# A minibinder against a phage tail assembly protein

Our target is a phage tail assembly protein from Enterobacterales.

Target sequence: MHDTYPLRFPYPLANGEMLTQVTVRRLTVRDMKQVRKQSQDPSDLDELLVASMTGLLPEDLDKMDLADYQALHGRFRGFAGLDTVSGTTA

Starting minibinder: MSPEADARIAQRTLAVVMTHQDLKVAIALAKRAARGDRRIHRRLDRLERRVDRTARAMLREINEIDAAQ

Predicted structure:
């Protein structure tokens, strides 16, 4: 199942196209294993996971408004059913 | 490696990553609110380093548990 999040602050991607909404997919255990192989840095892992679930390049994610990034991160928790941190961020 | 253990490792990893990111965002917002106040920025920089160090330590522990499986 996919969820679509319309950005509050659209912006141009590196390829020149305008990003106005983001389609978010659910992450899998395999996705987690794959990103853990690429880095052990928590900020790298977060960016790689968001990139994986959105299909965006990390450099394009770096340009996103912080409020939009926060909103995507919140949907991330909802999709994965991640109340493993006792819902402290839900 | 069992599927249950893999799922547990994934859940723990994600919890650390999400908590770390929430704290990094909170610190970034605090830095913006502080504008040019150098004292507050220095305190926030120290906090950020502690947050990073803690998250890395937790990820290291998770990797050790995974390797011991």
């Amino acid at each position: 199942m996919h969820d679509t999040y319309p950005l509050r602050f659209p912006y141009p991607l590196a390829n020149g196209e305008m990003l106005t909404q983001v389609t978010v997919r659910r992450l899998t255990v395999r996705d987690m294993k794959q990103v853990r192989k690429q880095s052990q840095d928590p900020s790298d892992l977060d960016e790689l996971l968001v990139a994986s679930m959105t299909g965006l390049l990390p450099e394009d994610l770096d340009k996103m408004d912080l409020a939009d990034y926060q909103a995507l991160h919140g949907r991330f928790r909802g999709f994965a059913g991640l109340d493993t941190v006792s819902g402290t961020t839900a | 490696m069992s599927p249950e253990a893999d799922a547990r490792i994934a859940q723990r990893t994600l919890a650390v990553v999400m908590t770390h990111q929430d704290l990094k965002v909170a610190i970034a917002l605090a830095k913006r609110a502080a504008r040019g106040d150098r004292r507050i920025h220095r305190r926030l920089d120290r906090l950020e380093r502690r947050v990073d160090r803690t998250a890395r330590a937790m990820l290291r522990e998770i990797n050790e548990i995974d390797a011991a499986q």

Every structure and binding outcome here is a computed prediction, and none has been measured in the laboratory.

## Helix 1 and the face around target His73

In the first trial, we make Met18Tyr and Asp22Lys in the binder's helix 1. Met18 rests against target His73 and Leu82, and Asp22 forms a salt bridge with target Arg77. For this variant, the predicted binding affinity declines sharply. It cannot be placed reliably on the target, so we have no new contacts to read, though a lysine facing Arg77 would plausibly turn attraction into repulsion. The starting sequence remains our working design.

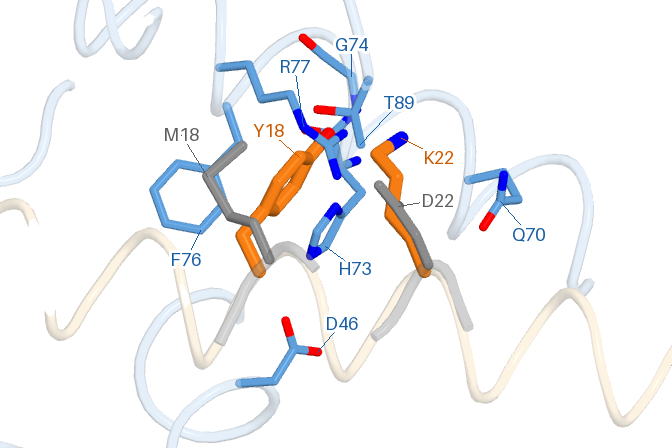
Met18Tyr and Asp22Lys are overlaid on the earlier design's pose near target His73 and Arg77, with old side chains gray, new ones orange and target residues blue. Dashes in these pictures mark polar contacts in a single prediction; a bond that most other predictions lack is treated as absent in the text.

Next come Gln21Phe and Met58Gln. Binder Gln21 lies against target Asp46, Tyr69 and His73, while Met58, on helix 2, has no lasting target contact. The predicted call: better. Phe21 meets target Tyr69, Gln70 and His73, and Gln58 stays out of the interface. The likely reason is that a flat, nonpolar ring suits the neighboring tyrosine and histidine rings. Both substitutions enter the working design.

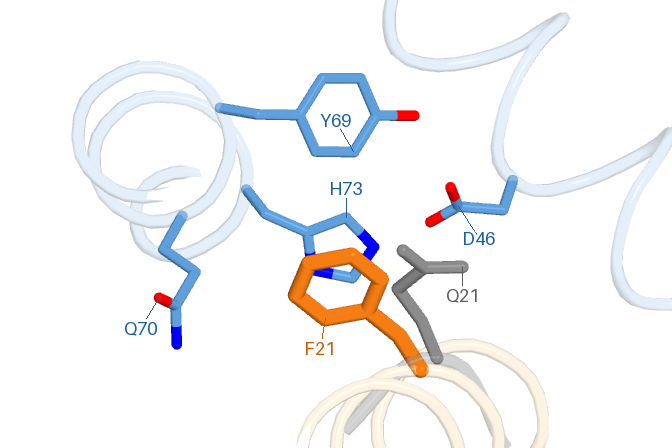
Gln21Phe is shown among target Asp46, Tyr69, Gln70 and His73.

Now take Asp6Ile, Leu14Tyr and Asp22Trp, all on helix 1. The aspartates pair with target Lys33 and Arg77, respectively, and Leu14 nestles against target Met32, Phe76 and Ala80. Introduce these three and what you get is a steep decline in predicted binding. No dependable bound arrangement emerges. Removing the charged partners could be responsible, as could crowding a bulky tyrosine into a nonpolar patch.

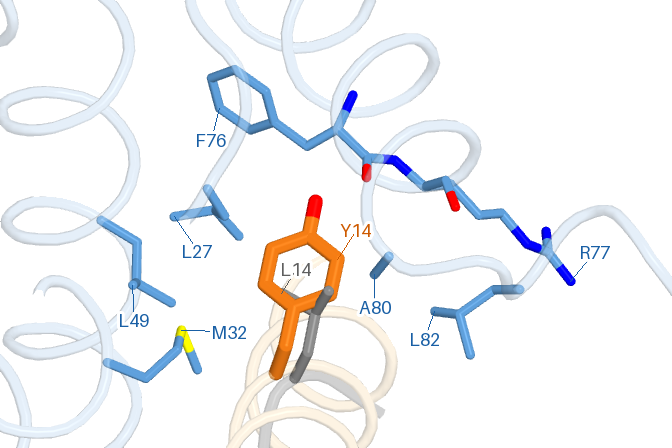
Leu14Tyr is shown near target Met32, Phe76, Ala80 and Leu82.

We turn to Gln11Trp, His20Trp and Asn63Gln. Binder Gln11 grazes target Ala80, His20 sits against target Pro42 and Ser43, and Asn63, on helix 2, hydrogen-bonds to target Arg36 and Gln40. For this variant, the computed affinity holds steady. Trp11 covers target Ala80 and Leu82, Trp20 adds target Asp46, and Gln63 keeps the bond to Arg36 but only leans on Gln40. Gains and losses may cancel, or each may matter little. We carry none forward.

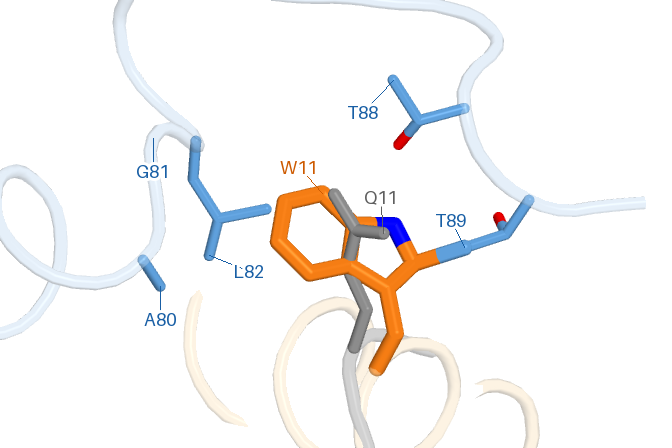
Gln11Trp is shown beside target Ala80, Gly81 and Leu82.

Consider Leu14Ile, Met18Leu and Phe21Arg. Binder Leu14 touches target Met32, Phe76 and Ala80; Met18 touches target His73, Phe76 and Arg77; and Phe21 touches target Tyr69, Gln70 and His73. The call on predicted binding: worse. Ile14 and Leu18 keep the same partners, while Arg21 loses Gln70. That casts suspicion on trading the ring for a flexible, charged chain, although the other two may also fit less well.

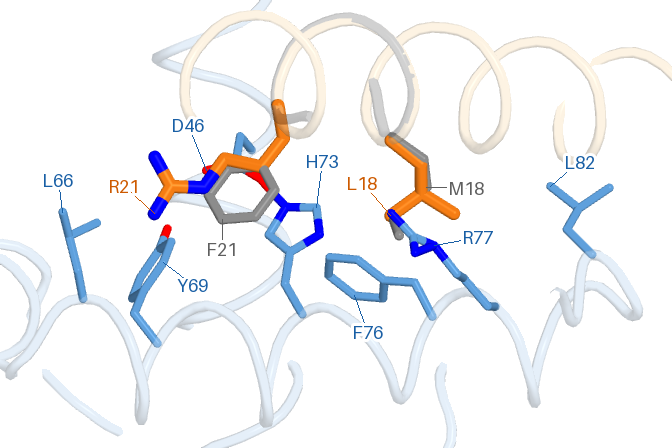
Phe21Arg and Met18Leu are shown with target Tyr69, His73, Phe76 and Arg77.

## Both helices, around target Arg36 and Pro42

This trial pairs Thr13Val with Ala28Leu on helix 1. Thr13 lies against target Met32 and Arg36, and Ala28 has no regular partner on the target. Make these two and you get an improvement in predicted binding. Val13 keeps the same neighbors, Leu28 just reaches target Leu66, and binder Ala10 loses target Val29. Swapping a hydroxyl for a methyl may suit the methionine and the arginine's hydrocarbon stem, but leucine's reach could also help. Both join the working design.

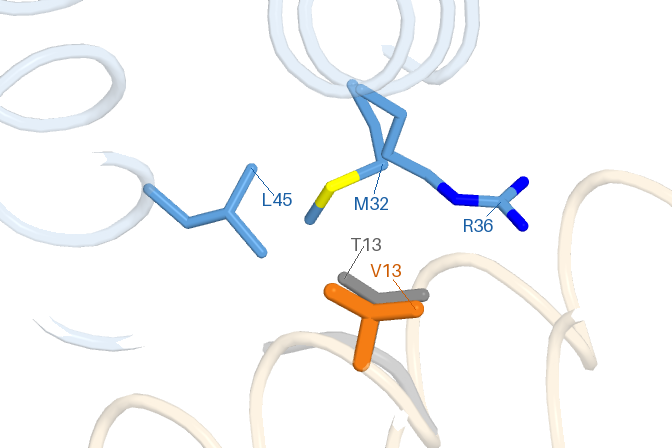
Thr13Val is shown with target Met32, Arg36 and Leu45.

What about Met18Asp with His20Val? Binder Met18 contacts target His73, Phe76 and Arg77, and His20 contacts target Pro42 and Ser43. For this pair, the modelled affinity declines. Asp18 gains a hydrogen bond to His73 and a salt bridge with Arg77, but loses Phe76. Val20 keeps only Pro42, while binder Lys24 now bonds to Ser43. Polar groups must shed water to pair up, and these new bonds may not repay that cost and the lost packing.

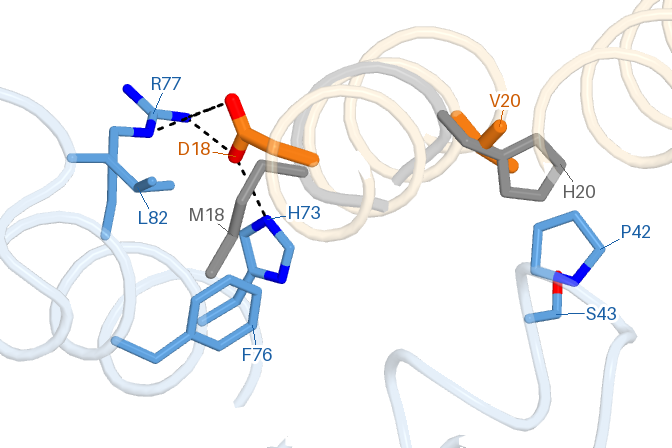
Met18Asp and His20Val are shown near target Pro42, Ser43, His73 and Arg77.

Ile9Lys and Asn63Leu approach target Arg36 from different helices. Binder Ile9 brushes that arginine, and Asn63 hydrogen-bonds to it and to target Gln40. The predicted call: much worse. Lys9 puts a positive charge near Arg36, and Leu63 lies against the arginine with its hydrogen bonds gone. Repulsion and lost bonding are both plausible causes, and we cannot separate them.

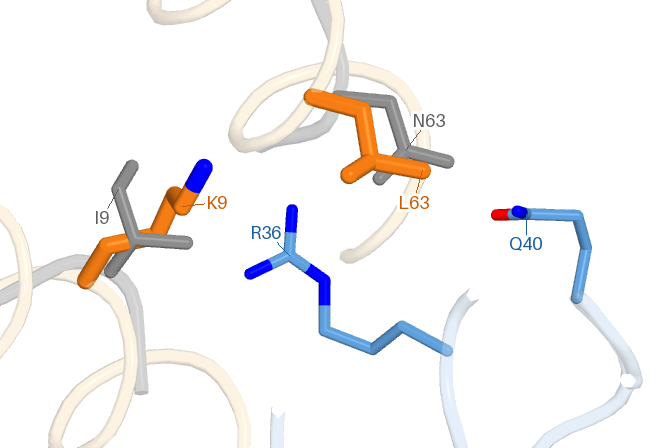
Asn63Leu and Ile9Lys are shown around target Arg36 and Gln40.

Next are Asp6Gln and Ala55Phe. Binder Asp6 makes a salt bridge with target Lys33, and Ala55, on helix 2, sits against target Pro42. Put these in and what you get is a decline in expected binding. Gln6 gives up the bridge and touches target Val29. Phe55 still meets Pro42, but binder Phe21, Val25 and Arg56 lose their packing with target Asp46, Leu66 and Pro42, respectively. Perhaps the large ring nudges the partners apart, compounding the loss of charge.

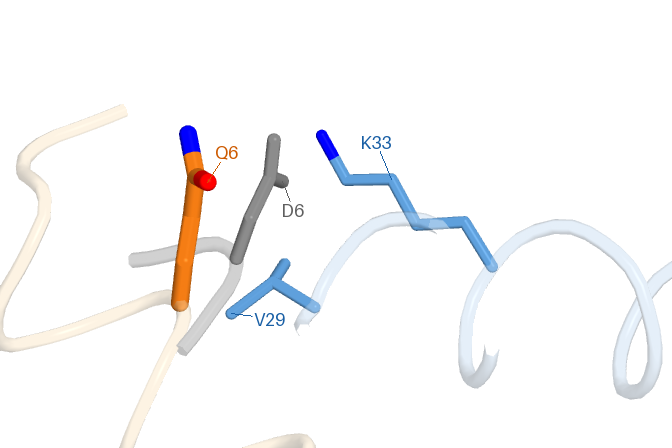
Asp6Gln is shown beside target Val29 and Lys33.

Now we combine His20Asn, Arg56Val and Leu59Ala. All three binder residues touch target Pro42. His20 also meets target Ser43, Arg56 forms a salt bridge with target Asp41, and Leu59 reaches target Leu45. For this variant, the predicted affinity falls a long way. Asn20 keeps Pro42 and hydrogen-bonds to Ser43, but Val56 retains only Pro42, and Ala59 merely skims target Gln40 and Pro42. The shorter side chains probably surrender too much packing and charge pairing.

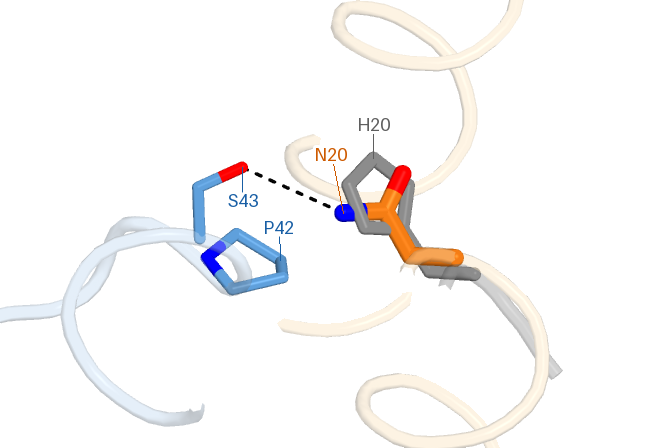
His20Asn is shown next to target Pro42 and Ser43.

## Along helix 1, from target Val29 to Tyr69

Take Leu14Pro and Ala15Leu. In the working design, Leu14 rests on target Met32 and Leu82, while Ala15 makes no sustained contact. The computed call on binding: far worse. Pro14 touches target Met32 and Ala80, and Leu15 picks up Leu82, so contacts alone do not explain the drop. Proline lacks the backbone hydrogen that a helix uses for bonding, and it probably destabilizes helix 1.

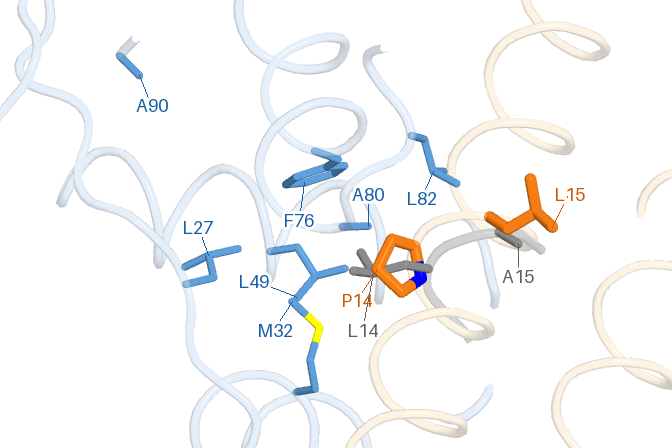
Leu14Pro and Ala15Leu are shown with target Met32, Ala80 and Leu82.

Then come Met1Ser, Ala7Leu and Arg53Glu. Binder Ala7 only grazes target Val29; neither Met1, at the chain's start, nor Arg53, on helix 2, holds a target contact. Introduce the three and you get an improvement in modelled binding. Leu7 now settles against Val29, while Ser1 and Glu53 remain outside the interface. Fuller hydrophobic contact is the simplest reading, though the other two could act indirectly. All three go into the working design.

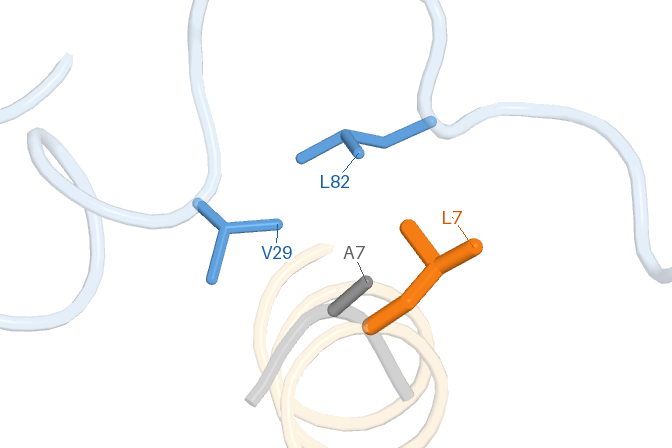
Ala7Leu is shown with target Val29 and Leu82.

Our next pair is Phe21Asn and Glu61Leu. Binder Phe21 now contacts target Asp46, Tyr69, Gln70 and His73, whereas Glu61, on helix 2, has no stable target partner. For this variant, the expected affinity declines. Asn21 hydrogen-bonds to Gln70 and His73 but loses Asp46 and Tyr69, and Leu61 gains no partner. Those bonds seem a poor exchange for the ring's broad surface.

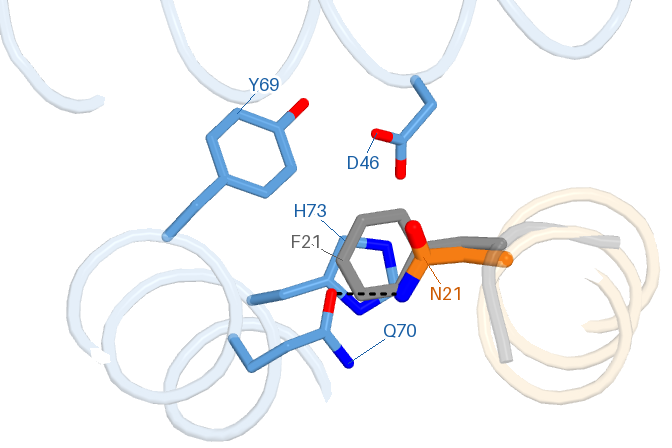
Phe21Asn is shown among target Asp46, Tyr69, Gln70 and His73.

Suppose we make Met18Tyr and Phe21His. Binder Met18 lies against target His73 and Arg77, and Phe21 has the partners we just saw. The predicted call: worse. Tyr18 adds target Leu82 and a backbone hydrogen bond with Arg77. His21 bonds to target Asp46 and Gln70 and still touches His73, but loses target Tyr69. A smaller, polar ring may be no match for phenylalanine, though Tyr18 could share the blame.

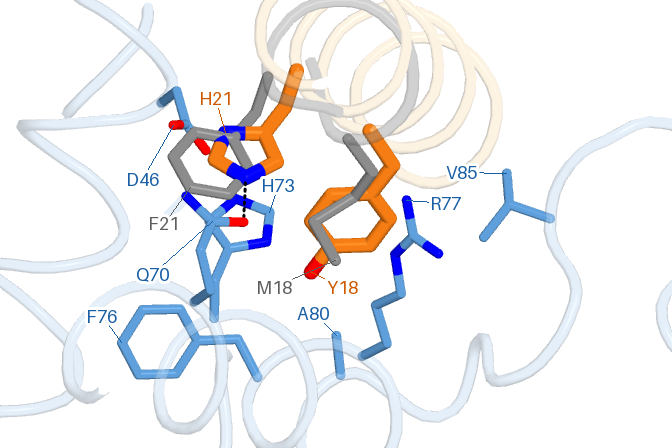
Met18Tyr and Phe21His are shown near target Asp46, Gln70, His73 and Arg77.

Earlier on the helix, we have Leu7Ile and Ala10Ile. Binder Leu7 presses against target Val29, and Ala10 against target Met32. Bring in both isoleucines and what you get is a decline in predicted binding. Ile7 scarcely reaches Val29, although Ile10 now touches both Val29 and Met32. Isoleucine branches nearer the backbone than leucine, which may spoil the fit at position 7, and its bulk may crowd position 10.

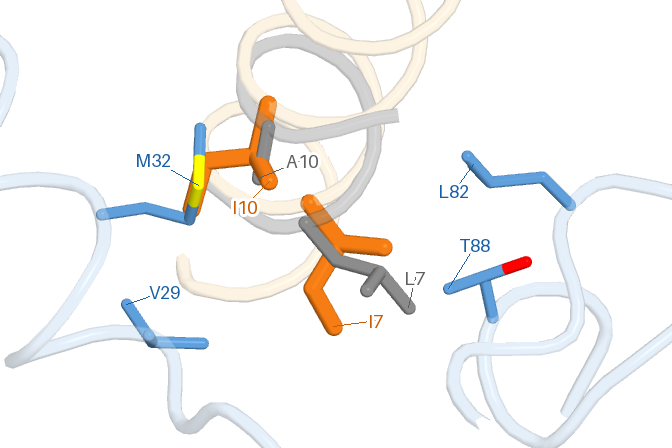
Ala10Ile and Leu7Ile are shown beside target Val29 and Met32.

Now try Phe21Gln with Glu61Val. Again, binder Phe21 spans target Asp46, Tyr69, Gln70 and His73, and Glu61 is off the interface. For this pair, the computed affinity drops. Gln21 keeps all but Gln70, and Val61 stays uninvolved. We have now exchanged glutamine and phenylalanine in both directions, with different companion substitutions, and the agreement strengthens the inference that the ring matters.

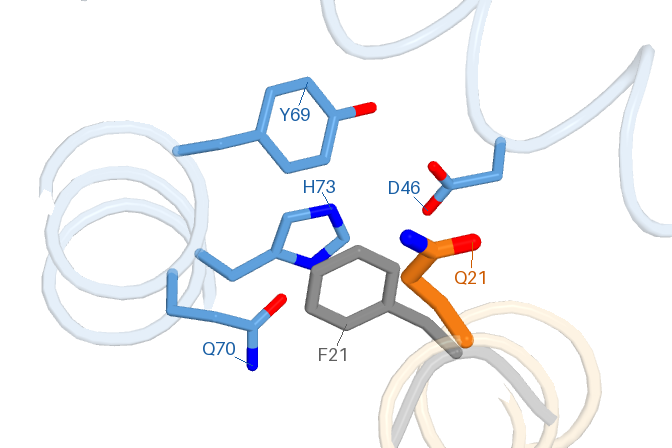
Phe21Gln is shown with target Asp46, Tyr69, Gln70 and His73.

The following trial joins Phe21Glu to Ala55Phe. Binder Phe21 starts from those same contacts, and Ala55 from its place against target Pro42. The call on modelled binding: much worse. Glu21 touches target Asp46 and His73, bringing two negative charges together, while Phe55 hardly meets Pro42. Repulsion probably adds to the cost of losing the ring, though Phe55 has appeared in a losing variant before and may contribute.

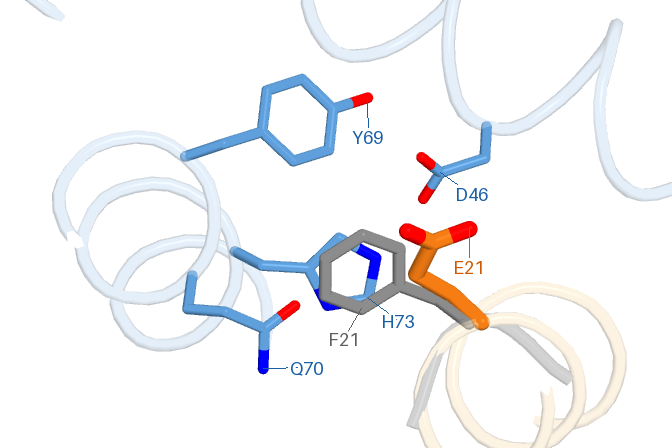
Phe21Glu is shown near target Asp46, Tyr69, Gln70 and His73.

## The end of helix 2 and target Gln40

Here we make Asn63Gly and Asp66Asn. Binder Asn63 hydrogen-bonds to target Arg36 and Gln40, and Asp66 forms a salt bridge with the same arginine. Introduce these and you get a large decline in predicted binding. Gly63 and Asn66 each keep only a glancing contact with Arg36. The likely cause is the loss of that polar network, and flexible glycine may also loosen the helix.

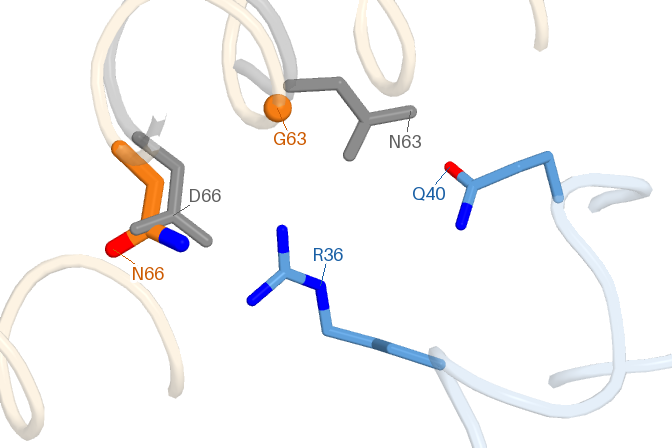
Asn63Gly and Asp66Asn are shown with target Arg36 and Gln40.

Consider Leu28Tyr with Asn63Trp. Binder Leu28 now sits against target Leu66, and Asn63 has its bonds to target Arg36 and Gln40. For this variant, the predicted affinity declines steeply. Tyr28 keeps Leu66. Trp63 spreads over target Arg36, Gln40 and Leu45 without those hydrogen bonds, and binder Val13 loses Arg36. The bulky ring may disturb the arginine's surroundings, although we cannot rule out a cost from Tyr28.

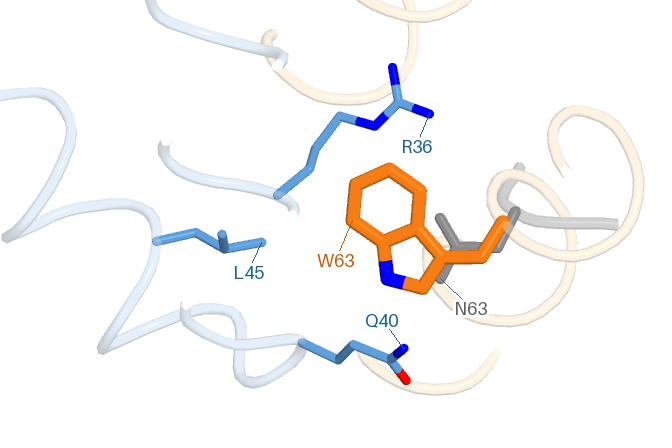
Asn63Trp is shown beside target Arg36, Gln40 and Leu45.

## The whole interface

The best design of the series carries Met1Ser, Ala7Leu, Thr13Val, Gln21Phe, Ala28Leu, Arg53Glu and Met58Gln. It is predicted to bind far better than the start, and its interface is modelled with confidence.

Final sequence: SSPEADLRIAQRVLAVVMTHFDLKVAILLAKRAARGDRRIHRRLDRLERRVDETARAQLREINEIDAAQ

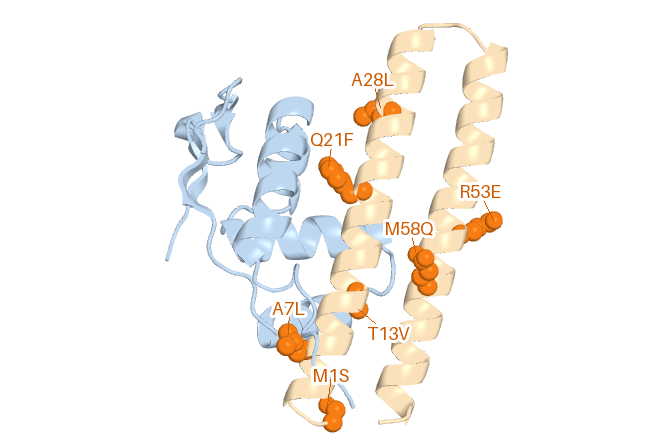
The final complex is shown with the target pale blue, the binder pale orange and the side chains that differ from the start as orange spheres.

So what does this target want? Our substitutions came in groups, so preferences at single positions are inferences. Along binder helix 1, the predictions favor a largely nonpolar face: Leu7 against target Val29, a small Ala10 with Val13 and Leu14 around target Met32, and Met18 beside target His73. The best-supported preference is phenylalanine at binder position 21, against target Tyr69 and His73, since every variant with a polar or charged replacement ranks lower. Binder Val17 meets target Leu45, and binder Val25 and Leu28 meet target Leu66, though those two valines are never varied.

Around that face, the predictions favor matched charges: binder Asp6, Asp22, Arg56 and Asp66 opposite target Lys33, Arg77, Asp41 and Arg36, respectively. They also favor a hydrogen-bonding amide at binder position 63, with glutamine apparently tolerated in place of asparagine, and the binder's compact Ala55 and longer Leu59 against target Pro42.

They disfavor like charges near target Arg36 or Asp46, proline within helix 1, and bulky rings at binder positions 55 and 63. Extra contacts alone are no guide: the favored designs keep nonpolar packing along helix 1 and polar pairing around it, without trading one for the other.